The target was molybdenum cofactor guanylyltransferase from Pedobacter, possibly a single domain of it. Its binding site was made largely of loops, with a few helical segments, and mixed charged, polar and aromatic side chains.

Target sequence: MENKLMGVVLCGGESKRMGKDKGLLLKDEQPWAVIIADKLAQHGLEVAVSVNELQKQSYRNIFPERTLIVDHIPISGPLNGLLSVHQRFPDHDLLLMACDLTEMDKDTLDTLIGAYREQPGHEFYVYRHNGFAEPFCAIYTAAALAAVLQQQESGELRRYSLHERFETGNTLYLTIDDLSVFKNFNHPV

The starting design, a 66-residue minibinder with two helices facing the site, was the first parent sequence: MSEKVRAQIEDLIEELEKYSAAMMKLAEKAKKNGKMSENDEVLFSIYAQQFERSFDDLIEVLEKNA

Computed backbone of the complex, before any changes:
């Protein structure tokens, strides 16, 4: 029996000090968060949008309120958003995409989702290049997230890095020749 | 500072060190060659993006636990 797959747009977790909300920046007159949500929806996925409490008001203008999942786990970084969505949808595996991956294409997502569906039984499905995983375009299974959530709730969670989880867990790694799909509008130094 | 907060900070420092080292390696290569290749520009952009995310997370942890 297979879990459903849900897309998750990661918009929350940014420091108040930054002052900018990347998900609301525009490309071709669309918010980045909308671009990413549309990419996920084009693969037939239901979409949740992970936000922090401060973002809820501004995101209501561009997403239905029911799609907005406010992060509420006392963990910094993307794990907060992942676990918060998992709590709401415990029977879904999650395809996480950061809101700034605006150059991500259909074929790269097709390959990731295809591997997930054709090779079940892994905890994580993630691209890796030059020894670096891409955690912000990756599939996290409900079973893996449930285990982490249990550790958090029991006070036993000791590692918060997604990279560490891929390295110590049951991970299917994919490779890709064209890394430009992982760019956003950040420029080279 | 709690054990949980310390563990989060340690993980973030480790991530920052890995991305920083990768970026510095690419920057030194660009300096030696007089330019950054198209592929190295993509890699640098990806690592800088991930460094920025981890840095923002670290700032948040420090601010919430000041």
């Amino acid at each position: 029996m297979e879990n459903k797959l849900m897309g998750v747009v990661l918009c929350g977790g940014e420091s108040k000090r930054m002052g900018k909300d990347k998900g609301l920046l525009l490309k071709d007159e669309q918010p980045w968060a909308v671009i990413i949500a549309d990419k996920l929806a084009q693969h037939g996925l239901e979409v949740a949008v992970s936000v922090n409490e401060l973002q809820k008001q501004s995101y209501r203008n561009i997403f239905p309120e029911r799609t907005l999942i406010v992060d509420h786990i006392p963990i910094s970084g993307p794990l907060n958003g992942l676990l918060s969505v998992h709590q709401r949808f415990p029977d879904h595996d999650l395809l996480l995409m950061a809101c700034d991956l605006t150059e991500m294409d259909k074929d790269t997502l097709d390959t990731l989702i295809g591997a997930y569906r054709e090779q079940p039984g892994h905890e994580f499905y993630v691209y890796r290049h030059n020894g670096f995983a891409e955690p912000f375009c990756a599939i996290y299974t409900a079973a893996a997230l449930a285990a982490v959530l249990q550790q958090q709730e029991s006070g036993e969670l000791r590692r918060y890095s997604l990279h560490e989880r891929f390295e110590t867990g049951n991970t299917l790694y994919l490779t890709i020749d064209d890394l430009s799909v992982f760019k956003n509008f950040n420029h080279p130094v | 500072m709690s054990e949980k907060v310390r563990a989060q900070i340690e993980d973030l420092i480790e991530e920052l060190e890995k991305y920083s080292a990768a970026m510095m390696k690419l920057a030194e290569k660009a300096k030696k060659n007089g330019k950054m290749s198209e592929n190295d520009e993509v890699l640098f952009s990806i690592y800088a993006q991930q460094f920025e995310r981890s840095f923002d997370d670290l700032i948040e942890v420090l601010e919430k636990n000041a």

All structures and binding effects were computed, and none was measured.

The first candidate carried Q50E and E60Q; predicted target binding was greatly diminished. Binder Gln50 had hydrogen-bonded to target Glu134, whereas Glu50 set one carboxylate beside another, a plausible source of repulsion. Position 60 only grazed the target in either form.

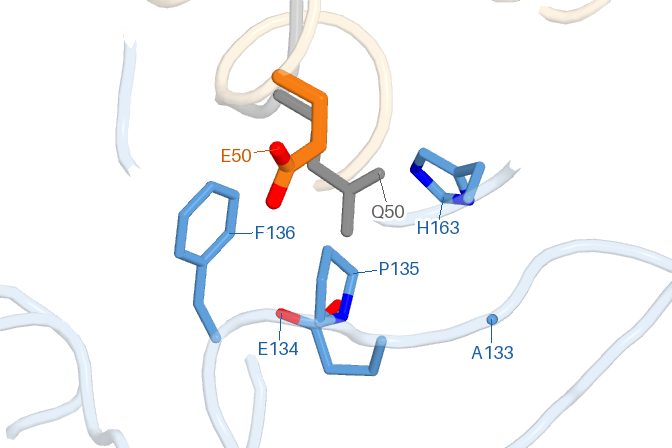
Q50E near target Glu134 and Phe136, with the old side chain gray, the new one orange and target residues blue. Here and below, any dashes link polar atoms that lie close in one sampled model; a bond that most other predictions lack is treated as absent in the text.

Grafting Y19N, F44V and E60Y onto the parent sequence sharply loosened its predicted grip. No reliable pose emerged. Binder Tyr19 had rested on target Phe132 and hydrogen-bonded to His163, a pairing that the small asparagine might not reproduce, though the other mutations could also have contributed.

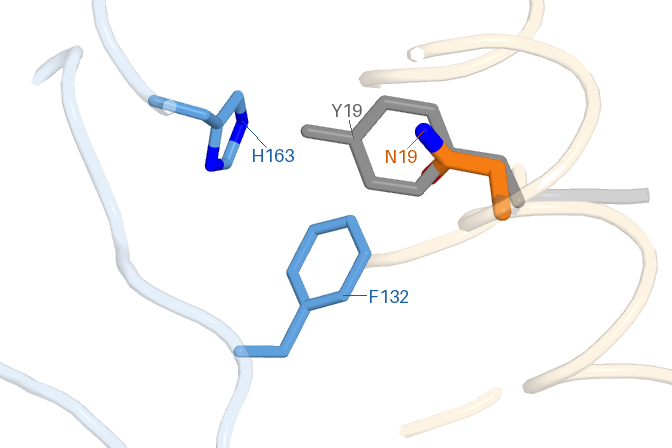
Y19N with target Phe132 and His163.

Relative to the parent sequence, E3Y, E14R and F44L made the modelled interaction much weaker. Binder Glu14 had formed a salt bridge with target Arg159. Arg14 paired with target Glu164 instead, but brought positive charge close to Arg159, which may have outweighed the new packing and hydrogen bond of Tyr3 at target Arg158. Position 44 stayed clear of the target.

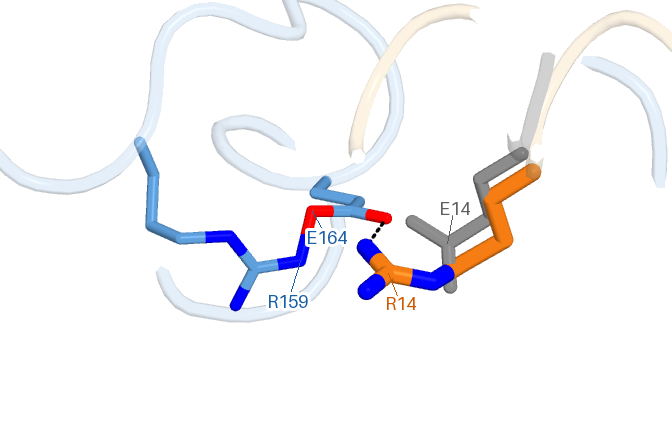
E14R with target Arg159 and Glu164.

Predicted binding under E3V, E14Y and Y47K was severely impaired, and the binder could not be placed with confidence. The mutations removed both the acid that paired with target Arg159 and a ring that lay against target Phe132. Either loss could have mattered.

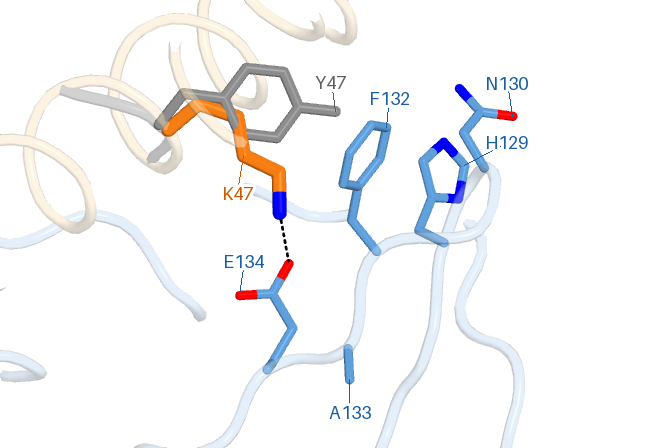
Y47K with target Asn130, Phe132 and Glu134.

Evaluated the D11F variant; the computed verdict was strongly detrimental. Binder Asp11 had formed a salt bridge with target Arg159 and hydrogen bonds to the backbone of Tyr160 and Ser161. Phenylalanine can do neither, and this mutation alone left the pose uncertain, suggesting that the small carboxylate anchored the first helix.

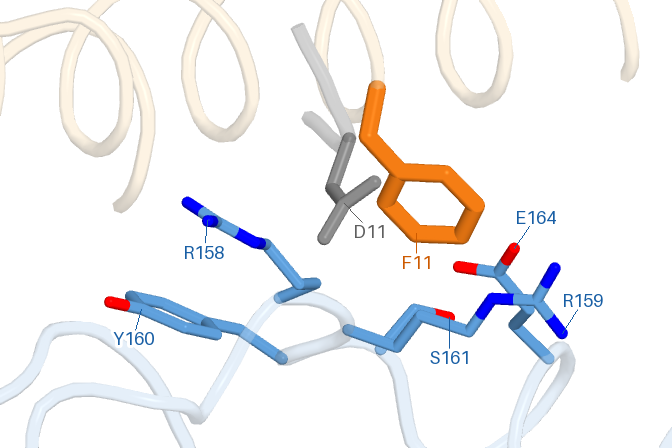
D11F with target Arg159, Tyr160 and Ser161.

I46T, E60R and V61P, compared with the parent sequence, were predicted to reduce affinity greatly. Again there was no dependable pose. Threonine offered less nonpolar surface than binder Ile46 had laid against target Leu179 and Phe182, and Pro61 may have disturbed the second helix.

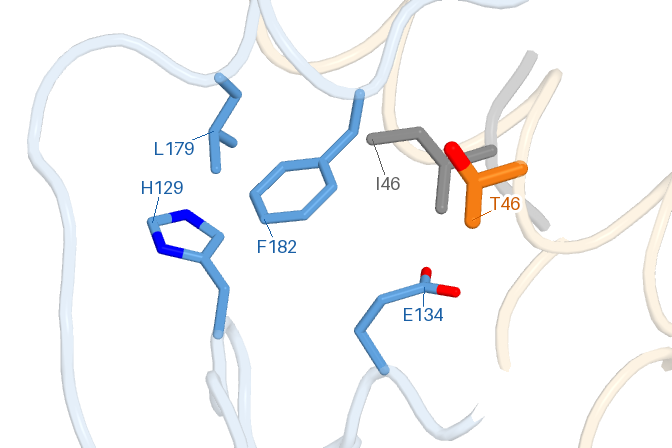
I46T with target Leu179 and Phe182.

The next candidate carried K4Q; predicted binding was enhanced, and it became the parent sequence. Binder Lys4 had leaned on target Gly155, while Gln4 only brushed Gly155, Leu157, Arg158 and Tyr160. Elsewhere, binder Gln49 gained a hydrogen bond to the backbone of target Phe182. These contacts hardly explained the gain, although shedding a positive charge near target Arg158 may have helped.

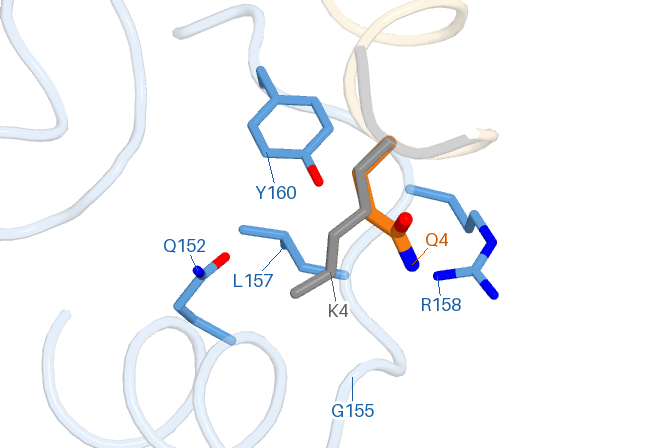
K4Q with target Gly155, Arg158 and Tyr160.

Adding E3R, V42A and I46F to the parent sequence greatly loosened its modelled hold. Binder Glu3 had by now paired with target Arg158, and Arg3 replaced that attraction with like charges. Ala42 gave up the valine's packing on target Leu179, Ser180 and Lys183. Phe46 still met target Leu179 and Phe182, so its part was unclear.

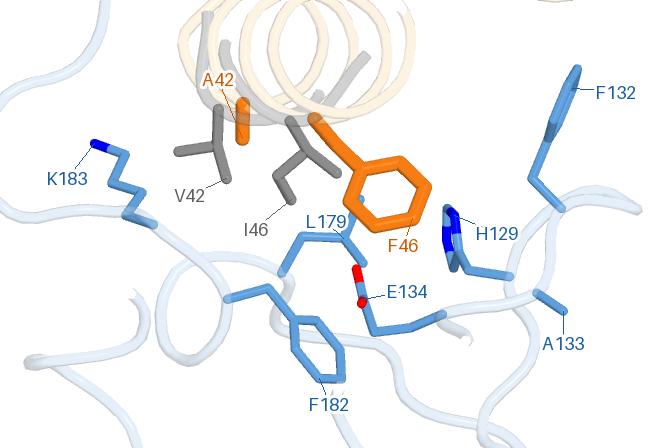
I46F and V42A with target Leu179, Phe182 and Lys183.

Relative to the parent sequence, A7N and L43E made the predicted interaction stronger, and both were carried forward. Binder Asn7 kept the alanine's contact with target Tyr160 and added a hydrogen bond to the backbone of Arg158. Glu43 kept the leucine's contact with target Leu179 and added a hydrogen bond to Asn130. Each thus gained a polar partner while retaining packing, though their shares could not be separated.

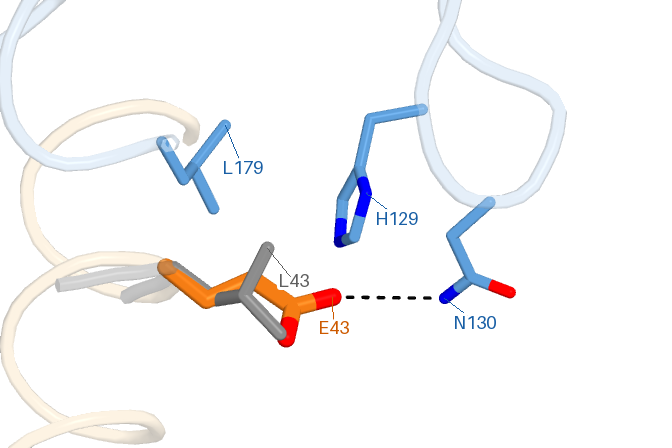
L43E with target His129, Asn130 and Leu179.

Computed binding under N39R was essentially preserved. Neither asparagine nor arginine at this binder position touched the target consistently, which probably explained the indifference. The mutation was not kept.

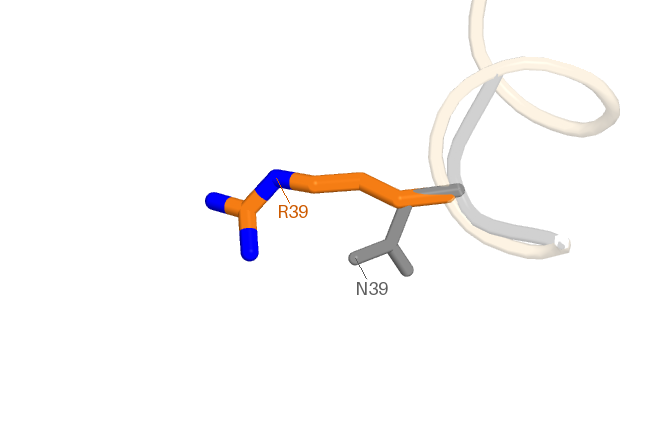
N39R, with no target residue near enough to be drawn.

Evaluated the K18R, E43Y and Y47A variant; the predicted effect was detrimental. Binder Arg18 formed a salt bridge with target Glu167, and Tyr43 lay along target His129, Asn130 and Phe132, hydrogen-bonding to the loop's backbone. However, Ala47 met Phe132 without a ring, and neither position 43 nor binder Ile46 still packed on target Leu179. The new contacts apparently did not compensate.

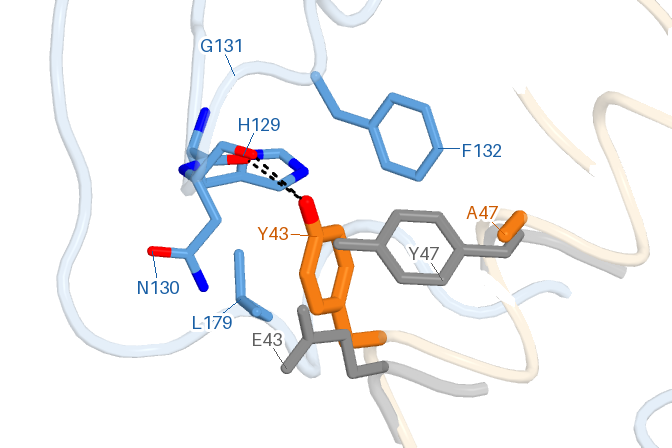
E43Y and Y47A with target His129, Asn130, Phe132 and Leu179.

E15W, compared with the parent sequence, was expected to lower affinity sharply. Like the glutamate, binder Trp15 hydrogen-bonded to target Ser161 and touched His163, and it also reached Phe132. Yet binder Asp11 lost its packing on target Ser161, and binder Glu60 its hydrogen bond to target Ser76. The bulky indole may have displaced the binder, though the contacts only partly accounted for so large a drop.

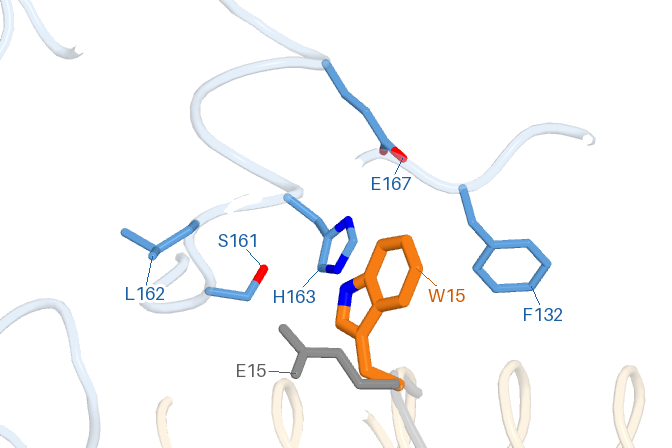
E15W with target Phe132, Ser161 and His163.

Another candidate carried E14D, E43Q and Q49R; predicted binding was diminished. The shorter binder Asp14 scarcely reached target Arg159 and lost the salt bridge, suggesting that length mattered as well as charge. Gln43 stayed on target Leu179 but dropped the hydrogen bond to Asn130. Arg49 hydrogen-bonded to the backbone of target Phe182 in place of packing on Asn184.

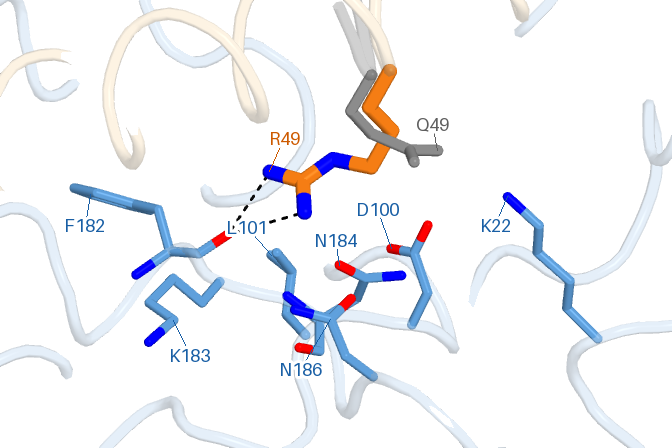
Q49R with target Phe182, Lys183 and Asn184.

Grafting E14P, Y19W and E63D onto the parent sequence loosened its computed grip. Binder Pro14 abandoned target Arg159 and may have strained the helix. Trp19 packed on target Phe132 and His163 but lacked the tyrosine's hydrogen bond. Asp63 lost the salt bridge that the longer Glu63 had made with target Arg17.

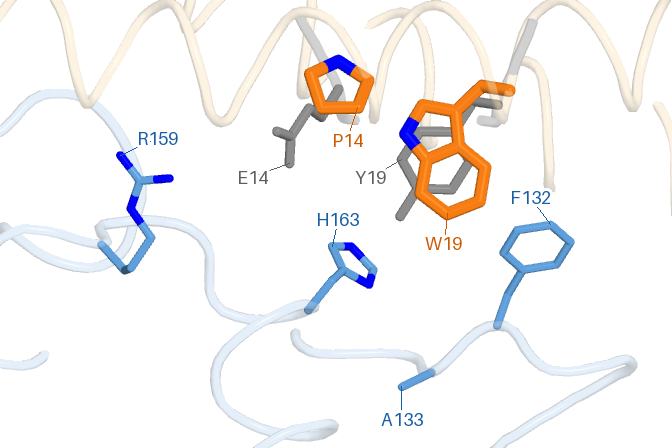
Y19W and E14P with target Phe132, Arg159 and His163.

Relative to the parent sequence, Q8E, I46L and Q50N made the modelled interaction stronger, and all three were retained. Binder Glu8 kept the glutamine's contacts with target Tyr160 and the Ser76 backbone, and added a hydrogen bond to the Ser76 side chain, a good partner for a carboxylate. Leu46 remained on target Leu179 and Phe182 while leaving Lys183, and Asn50 held target Glu134 while leaving Phe136. Binder Asp57 and Glu60 lost their hydrogen bonds to target Ser76. Glu8 offered a plausible explanation for the gain, but was never tested alone.

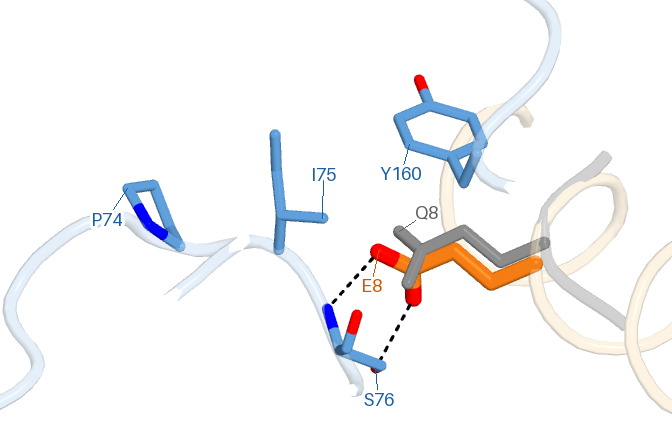
Q8E with target Ser76 and Tyr160.

Predicted binding under K18R and N39R was about the same, and the parent sequence stood. Binder Arg18 touched target Phe132 as lysine had, adding a salt bridge to Glu167 and a hydrogen bond to the Gly131 backbone. Arg39 again found no steady partner. The contacts did not reveal why the extra bonds brought no benefit.

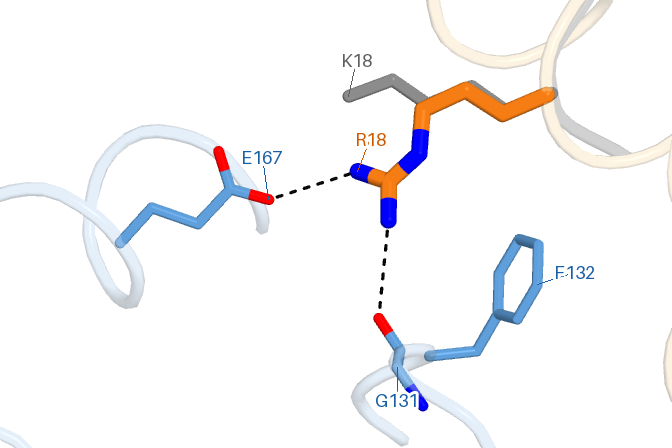
K18R with target Gly131, Phe132 and Glu167.

The best design combined K4Q, A7N, Q8E, L43E, I46L and Q50N. It was predicted to bind far better than the starting design, with a confidently modelled interface.

Final sequence: MSEQVRNEIEDLIEELEKYSAAMMKLAEKAKKNGKMSENDEVEFSLYAQNFERSFDDLIEVLEKNA

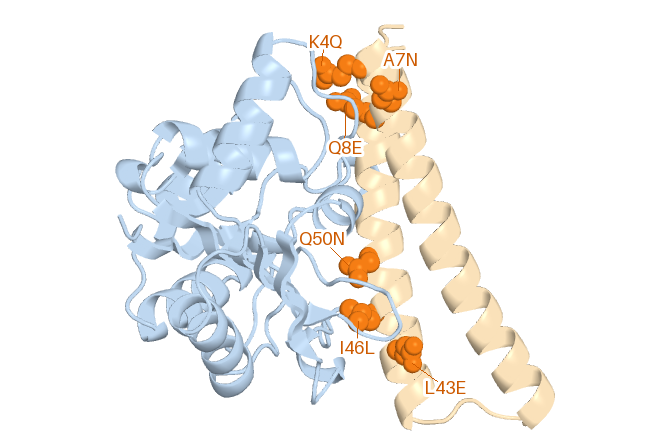
The final complex, with the target pale blue, the binder pale orange and side chains that differ from the start as orange spheres.

On the first helix, the predictions favored a polar face fitted to the target's loops. Binder Asp11 engaged target Arg159 and the backbone just after it, Glu14 had the length to reach the same arginine, and Glu15 met target Ser161. Binder Gln4 hydrogen-bonded to target Pro74 and Gln152, Asn7 to the Arg158 backbone and Glu8 to Ser76, and all three packed on target Tyr160. Further along, binder Tyr19 and Tyr47 supplied rings for target Phe132 and hydrogen bonds to His163 and Asn130, respectively.

On the second helix, the predictions favored aliphatic side chains at binder positions 42 and 46 for the patch around target Leu179, glutamate at 43 for target Asn130, and a neutral amide at 50 for target Glu134. Binder Gln49 held the backbone of target Phe182 and Asn184, while Arg53 and Asp56 paired with target Asp100 and Arg17.

The clearest things to avoid were the bulky aromatics tried at binder positions 11 and 15, each sharply unfavorable in the models on its own. Mutations tested only in combination also argued against like charges facing target Arg158, Arg159 or Glu134, smaller side chains at binder positions 14, 19, 42 and 47, and proline within the helices.